# Side chains at the interface of a minibinder and a GAF domain-containing protein

The starting design was a 74-residue minibinder modelled against a GAF domain-containing protein from Gammaproteobacteria.

Target sequence: MFNKRLLMNNISELLESLSRNSNHPQDAFSKFYEFVNETIGLKLLTLTTFDISNAVAQRVYSNMPIEYPVSGIKPIEKSTWTEIVLDNHKSFIANNIDDIAKVFSDFKLIQSLGCESVCNLPIVVDGELLGTVNCLDEENYFTAKKIKELEQIKLPAISCFLLNLLKKK

Starting design: DPELDRQFEEALGYFDRYVDNITKGLPNWKGRSPPKKAAIPYREFYDTLDGYGLLNEANKQKLEDIIAYFAARA

In silico complex, binder last:
Amino acid sequence: MFNKRLLMNNISELLESLSRNSNHPQDAFSKFYEFVNETIGLKLLTLTTFDISNAVAQRVYSNMPIEYPVSGIKPIEKSTWTEIVLDNHKSFIANNIDDIAKVFSDFKLIQSLGCESVCNLPIVVDGELLGTVNCLDEENYFTAKKIKELEQIKLPAISCFLLNLLKKK
Amino acid sequence: DPELDRQFEEALGYFDRYVDNITKGLPNWKGRSPPKKAAIPYREFYDTLDGYGLLNEANKQKLEDIIAYFAARA
């Protein structure tokens, strides 16, 4: 049974952090990871922003920054993945390493971190894609139940990406 | 649940401060005025808490009133 008081406390702690005048967006992204990990549990979480009109993307957060560092701006290369996630605003889900390997050239690094499943959750505000929450864990982690739990992190994710837009230079 | 109501009021207070901060910092989000822009994050706040089952009827009405207030100020 899901503990409503614990969840409300976790939401409140995240919102307190977002409401402070602190080192954003970095502090917001770190608190977002803590919220997701405490609420759902994930081995690897990264955040990517997209500028669709200029066809560029950027990894702006990683909980494993040595293996998946924050990146500079990089071009978006069209693929089946971008059609699903960027064009149609649908989550991409793969629950084994073989399906990951069909889409992601870095599948060996993913596997070396204990990850064999992925869910890329698109974050859309007022019809505009702001970014993705990229979630990775062990084989078969992203069940229908887990995906429903991830769909409910959209407020925290939207809140963080809006702060990123505010603080972006 | 009185504790959950207290927790809701605390979270709303933080969210009000957050929304105030971002609406002052994002004056031309997609060509929208700042007051109308504030309705968007409150809608997401409502939907998230409702999806988790964290809103009683009184708190739903409070958020609906806030959303309507900001949406009307386009």
């Amino acid at each position: 049974m899901f503990n409503k008081r614990l969840l409300m406390n976790n939401i409140s702690e995240l919102l307190e952090s977002l409401s402070r005048n602190s080192n954003h967006p970095q502090d917001a992204f770190s608190k977002f990871y803590e919220f997701v990990n405490e609420t759902i549990g994930l081995k690897l979480l990264t955040l990517t922003t997209f500028d669709i009109s200029n066809a560029v993307a950027q990894r702006v957060y990683s909980n494993m920054p040595i293996e998946y560092p924050v990146s500079g701006i990089k071009p978006i290369e069209k693929s089946t993945w971008t059609e699903i996630v960027l064009d149609n605003h649908k989550s991409f889900i793969a629950n084994n390493i073989d399906d990951i390997a069909k889409v992601f050239s870095d599948f060996k690094l993913i596997q070396s971190l204990g990850c064999e499943s992925v869910c890329n959750l698109p974050i859309v505000v007022d019809g505009e894609l702001l970014g993705t929450v990229n979630c990775l864990d062990e084989e078969n982690y992203f069940t229908a139940k887990k995906i429903k739990e991830l769909e409910q992190i959209k407020l925290p994710a939207i809140s963080c990406f809006l702060l990123n837009l505010l603080k972006k230079k | 649940d009185p504790e959950l109501d207290r927790q809701f009021e605390e979270a709303l207070g933080y969210f009000d401060r957050y929304v105030d901060n971002i609406t002052k910092g994002l004056p031309n989000w997609k060509g929208r005025s700042p007051p109308k822009k504030a309705a968007i994050p409150y809608r997401e706040f409502y939907d998230t808490l409702d999806g988790y089952g964290l809103l009683n009827e009184a708190n739903k009405q409070k958020l609906e009133d806030i959303i309507a207030y900001f949406a009307a100020r386009a």

The binder's helix 1 ran along the target's N-terminal helix, from target K4 to S19. The following loop reached target V125, D126 and E128, and helix 2 lay against the target's C-terminal helix near L155. All structures and binding effects described here were computed, and none was measured.

Each design was built on the baseline, the best sequence up to that point, and its mutations were kept only if it outranked that baseline.

## Along the target's N-terminal helix

The first design carried L54A, shortening a loop leucine that rested against target K4, L7 and M8. Compared with the baseline, it was predicted to reduce affinity sharply. No reliable binding mode emerged, suggesting that alanine was too small to cover this patch.

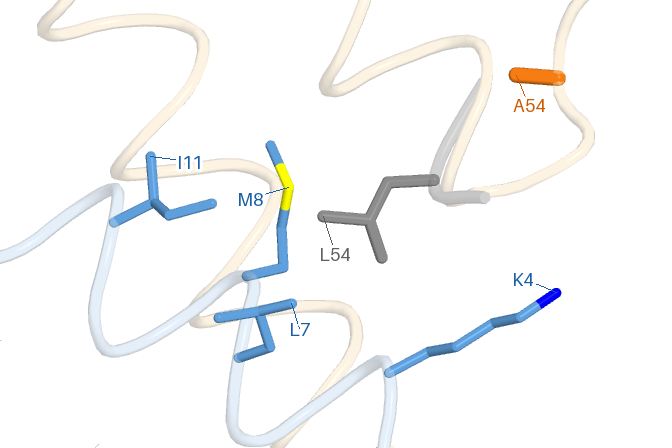
L54A on the baseline pose beside target K4, L7, M8 and I11, with the old side chain gray, the new one orange and target residues blue. These views use one predicted model apiece and draw its polar contacts as dashes; the text counts only contacts that most of the models share.

Y18L replaced a helix 1 tyrosine that touched target L18, S19, S159 and L163 and hydrogen-bonded to the S159 backbone. This binder showed a large loss of predicted affinity and could not be placed with confidence. Leucine lacks both ring and hydroxyl, which probably helped bridge the two target helices.

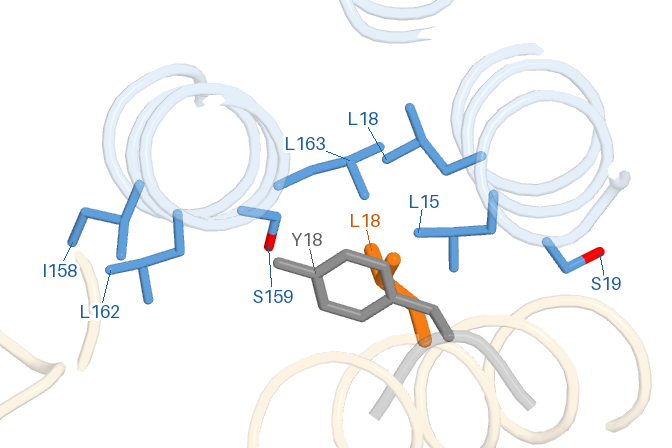
Y18L among target L18, S19, S159 and L163.

Q7A trimmed a helix 1 glutamine that lay against target R5 and M8 and hydrogen-bonded to the R5 backbone. In the predictions, this form performed far worse than the baseline. Its position was uncertain, plausibly because a methyl group could supply neither the hydrogen bond nor the same packing.

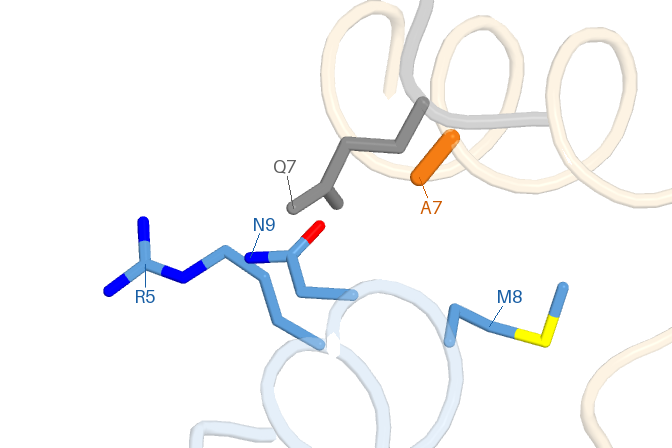
Q7A beside target R5, M8 and N9.

## The surface from target M8 to L155

D1Y changed the binder's first residue, which formed a salt bridge with target R5, while F45L changed a helix 2 ring touching target L15 and L155. Introducing both was expected to lower binding greatly. No dependable pose was found, and either the lost charge or the smaller hydrophobic side chain could have been responsible.

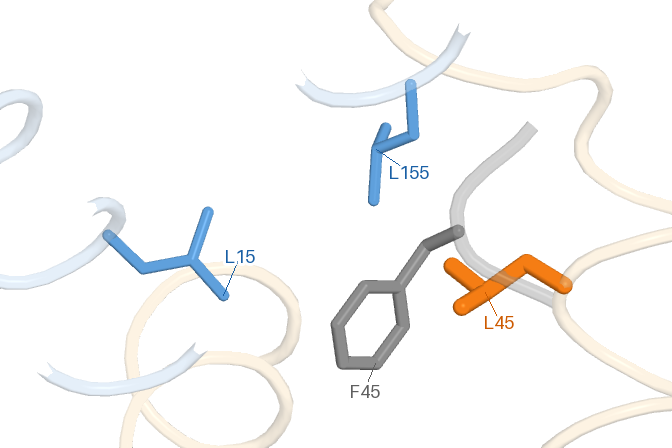
F45L on the baseline pose, with target L15 and L155.

F45W, on its own, enlarged the same ring beside target L15 and L155. It was predicted to reduce affinity steeply relative to the baseline. The complex could not be modelled reliably, perhaps because the double ring of tryptophan exceeded the available space.

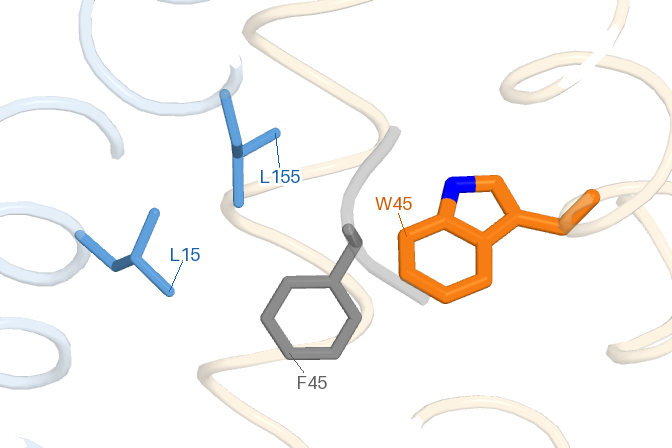
F45W on the baseline pose, with target L15 and L155.

The next design combined E10R, at a helix 1 glutamate hydrogen-bonded to target S12, with T48H, at a helix 2 threonine touching target L155. It showed a large loss of computed affinity. Neither new side chain held a steady contact, and the binder shifted, its loop losing packing with target L165 and polar links to target D126. The charge reversal, or a polar ring beside leucine, may have unsettled the fit.

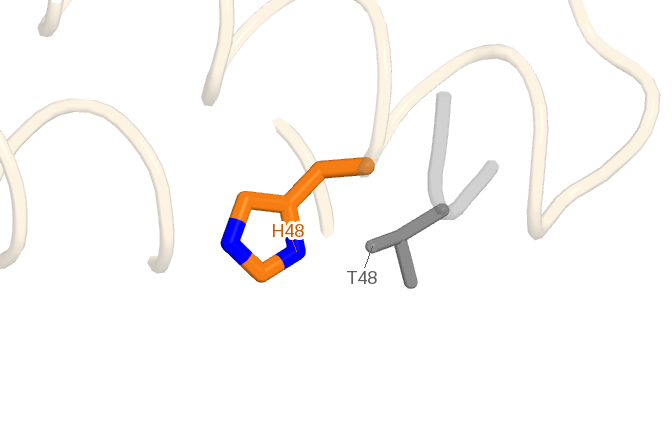
T48H with the baseline binder laid onto the new pose, and no target residue close enough to draw.

F8Y and E10N altered helix 1 residues that respectively touched target M8 and hydrogen-bonded to target S12. This form was predicted to perform far worse than the baseline. Without a trustworthy pose, the contacts could not show whether the added hydroxyl or the shorter, neutral side chain mattered more.

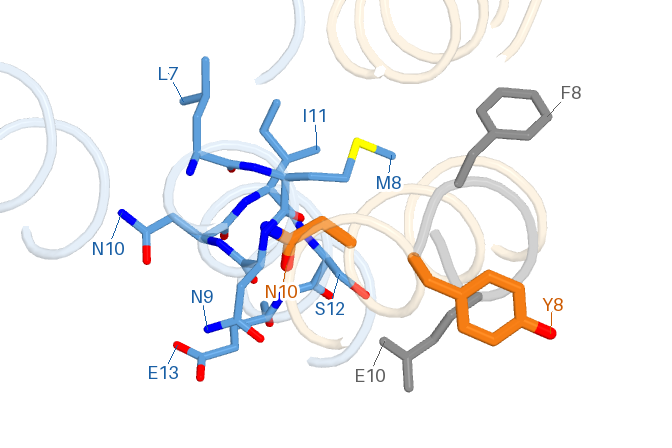
F8Y and E10N on the baseline pose, near target M8, N9 and S12.

A11V enlarged a helix 1 alanine facing target S12. Its partner, Y52F, removed the hydroxyl from a helix 2 tyrosine that touched target L7 and Q152 and hydrogen-bonded to the Q152 backbone. Introducing the pair was expected to lower binding.

Valine additionally reached target M8, and phenylalanine reached target F35 and T39. However, the hydrogen bond disappeared, as did the packing of binder R17 against target S19 and binder L49 against target M8. The new contacts apparently did not repay those losses.

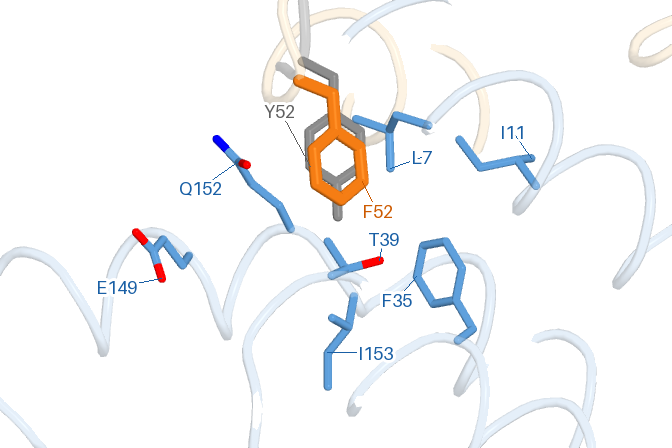
Y52F among target L7, F35, T39 and Q152.

I40V shortened a helix 2 residue touching target D126, and L54K put a charge in place of the leucine against target K4, L7 and M8. Together they were predicted to reduce affinity severely, and no clear pose emerged. As with L54A, lost hydrophobic packing was a likely cause, although I40V may have contributed.

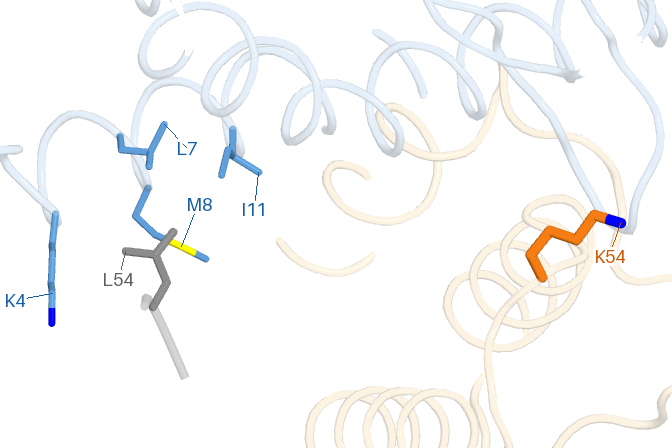
L54K on the baseline pose, beside target K4, L7, M8 and I11.

## Helix 2 against the target's C-terminal helix

P41L replaced a helix 2 proline that only grazed target L155. Compared with the baseline, still the starting design, this binder showed a large gain in predicted affinity, and P41L was carried forward.

The leucine merely brushed target L155, I158 and L162, so direct packing explained little. Elsewhere, binder R32 gained a salt bridge with target E128, along with packing against target D126 and a hydrogen bond to its backbone, while binder K30 lost its bond to that backbone. Since proline lacks the backbone NH used in helical hydrogen bonding, replacing it may have steadied helix 2 and repositioned the preceding loop.

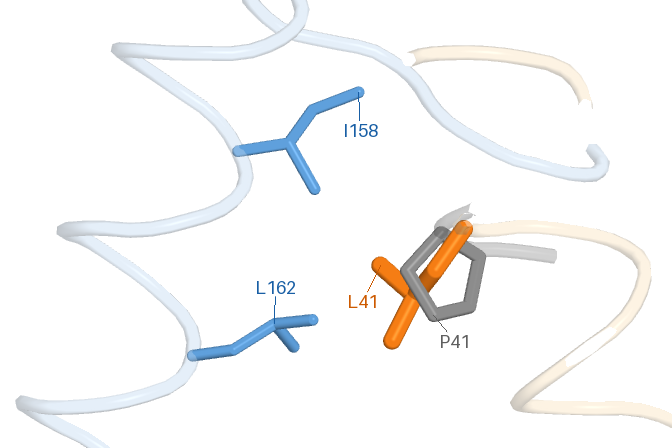
P41L near target I158 and L162.

F45Y added a hydroxyl to the ring beside target L15 and L155, and T48F put a ring in place of the threonine touching target L155. This form was predicted to perform better than the baseline, and both mutations joined P41L in the new baseline.

Binder Y45 kept the same partners, while F48 spanned target I11, F35, L155 and P156. Contacts from binder F8 to target M8 and binder Y52 to target I11 were lost. Filling the hydrophobic space between target helices was a plausible benefit, though neither mutation was tested alone.

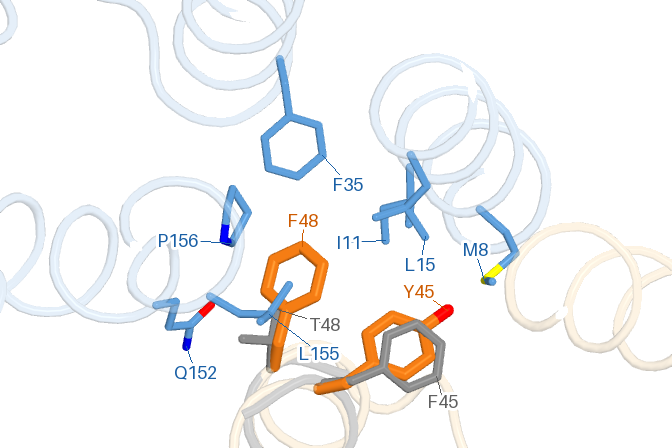
T48F and F45Y among target I11, L15, F35, L155 and P156.

## The binder's loop and its flanking helices

R32F replaced the loop arginine that formed salt bridges with target D126 and E128 and hydrogen-bonded to the D126 backbone. Introducing it was expected to lower binding sharply. The binder's placement became uncertain, probably because an uncharged ring could not pair with this acidic patch.

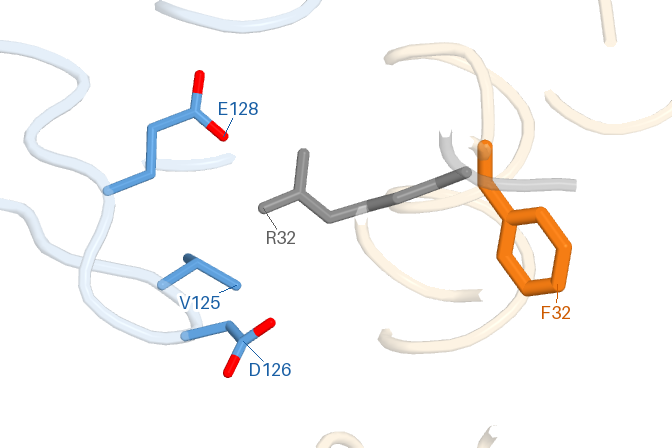
R32F beside target V125, D126 and E128.

Y45F restored phenylalanine beside target L15 and L155, while Y52L replaced the ring that now touched target L7, F35 and Q152. The pair was predicted to reduce affinity greatly from the baseline. The binder adopted a different pose, with F45 retaining only target L155 and L52 making no lasting contact. Leucine may have lacked the reach to secure this end of helix 2.

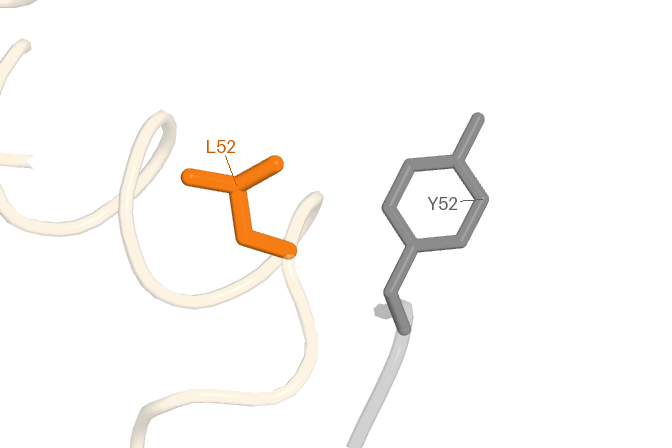
Y52L with the baseline binder laid onto the new pose, and no target residue within drawing range.

Another design paired that same Y52L mutation with Y14K, at a helix 1 tyrosine lying over target S12, L15 and E16. It showed a large loss of modelled affinity. Neither new residue engaged the target steadily, the pose shifted, and binder R17 and Y18 lost their contacts with target S19. Both Y52L designs pointed to a need for a ring at position 52, though neither isolated it.

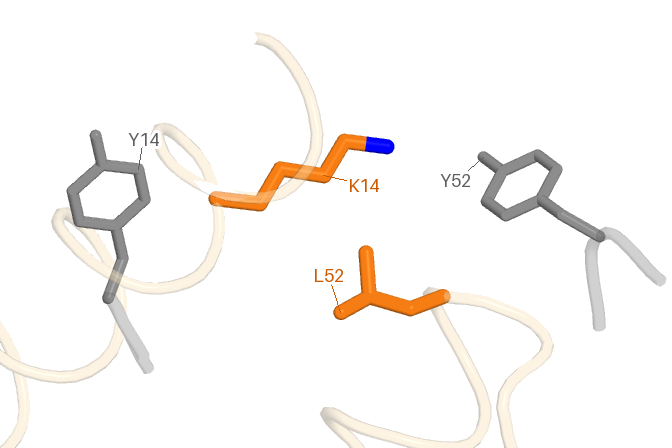
Y52L and Y14K with the baseline binder laid onto the new pose, and no target residue near enough to show.

A11G removed the helix 1 methyl group facing target S12, and K36I replaced a helix 2 lysine that only skimmed target D126. In the predictions, this form performed far worse than the baseline and had no well-defined pose. Such small contacts hardly explained the result, but glycine's flexibility may have loosened helix 1.

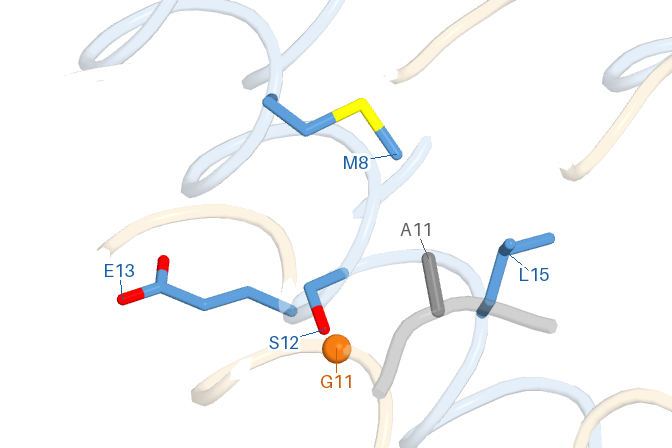
A11G on the baseline pose, near target M8, S12, E13 and L15.

## The whole interface

The best design overall carried P41L, F45Y and T48F. Its predicted binding was far better than that of the starting design, and its interface was modelled with confidence.

Final design: DPELDRQFEEALGYFDRYVDNITKGLPNWKGRSPPKKAAILYREYYDFLDGYGLLNEANKQKLEDIIAYFAARA

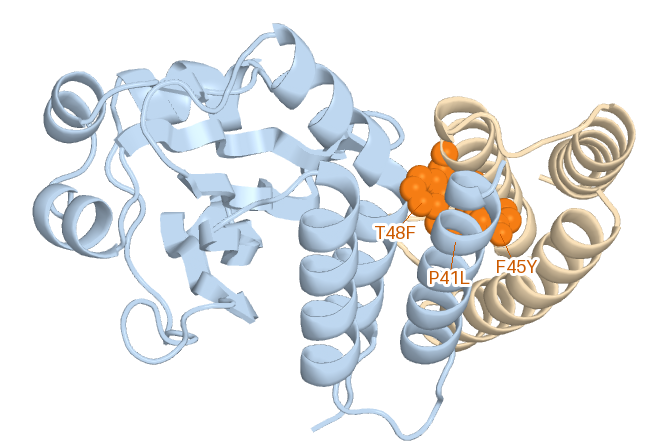
The final complex, with the target pale blue, the binder pale orange and the side chains changed by P41L, F45Y and T48F as orange spheres.

The predictions favored a binder that covered the target's hydrophobic helical surface and held it with well-placed polar contacts. Single mutations gave the clearest evidence, supporting leucine at binder position 54 against target L7 and M8, glutamine at 7 and tyrosine at 18 for packing and bonds to the target backbone, arginine at 32 for target D126 and E128, and leucine over proline at 41. Paired mutations suggested, less firmly, single aromatic rings along helix 2, with tyrosine at 45 and 52 and phenylalanine at 48.

The predictions disfavored shrinking these anchors, removing the charge at binder position 32 and placing tryptophan at 45. More tentatively, they argued against lysine at 14 or 54, histidine at 48 and glycine at 11.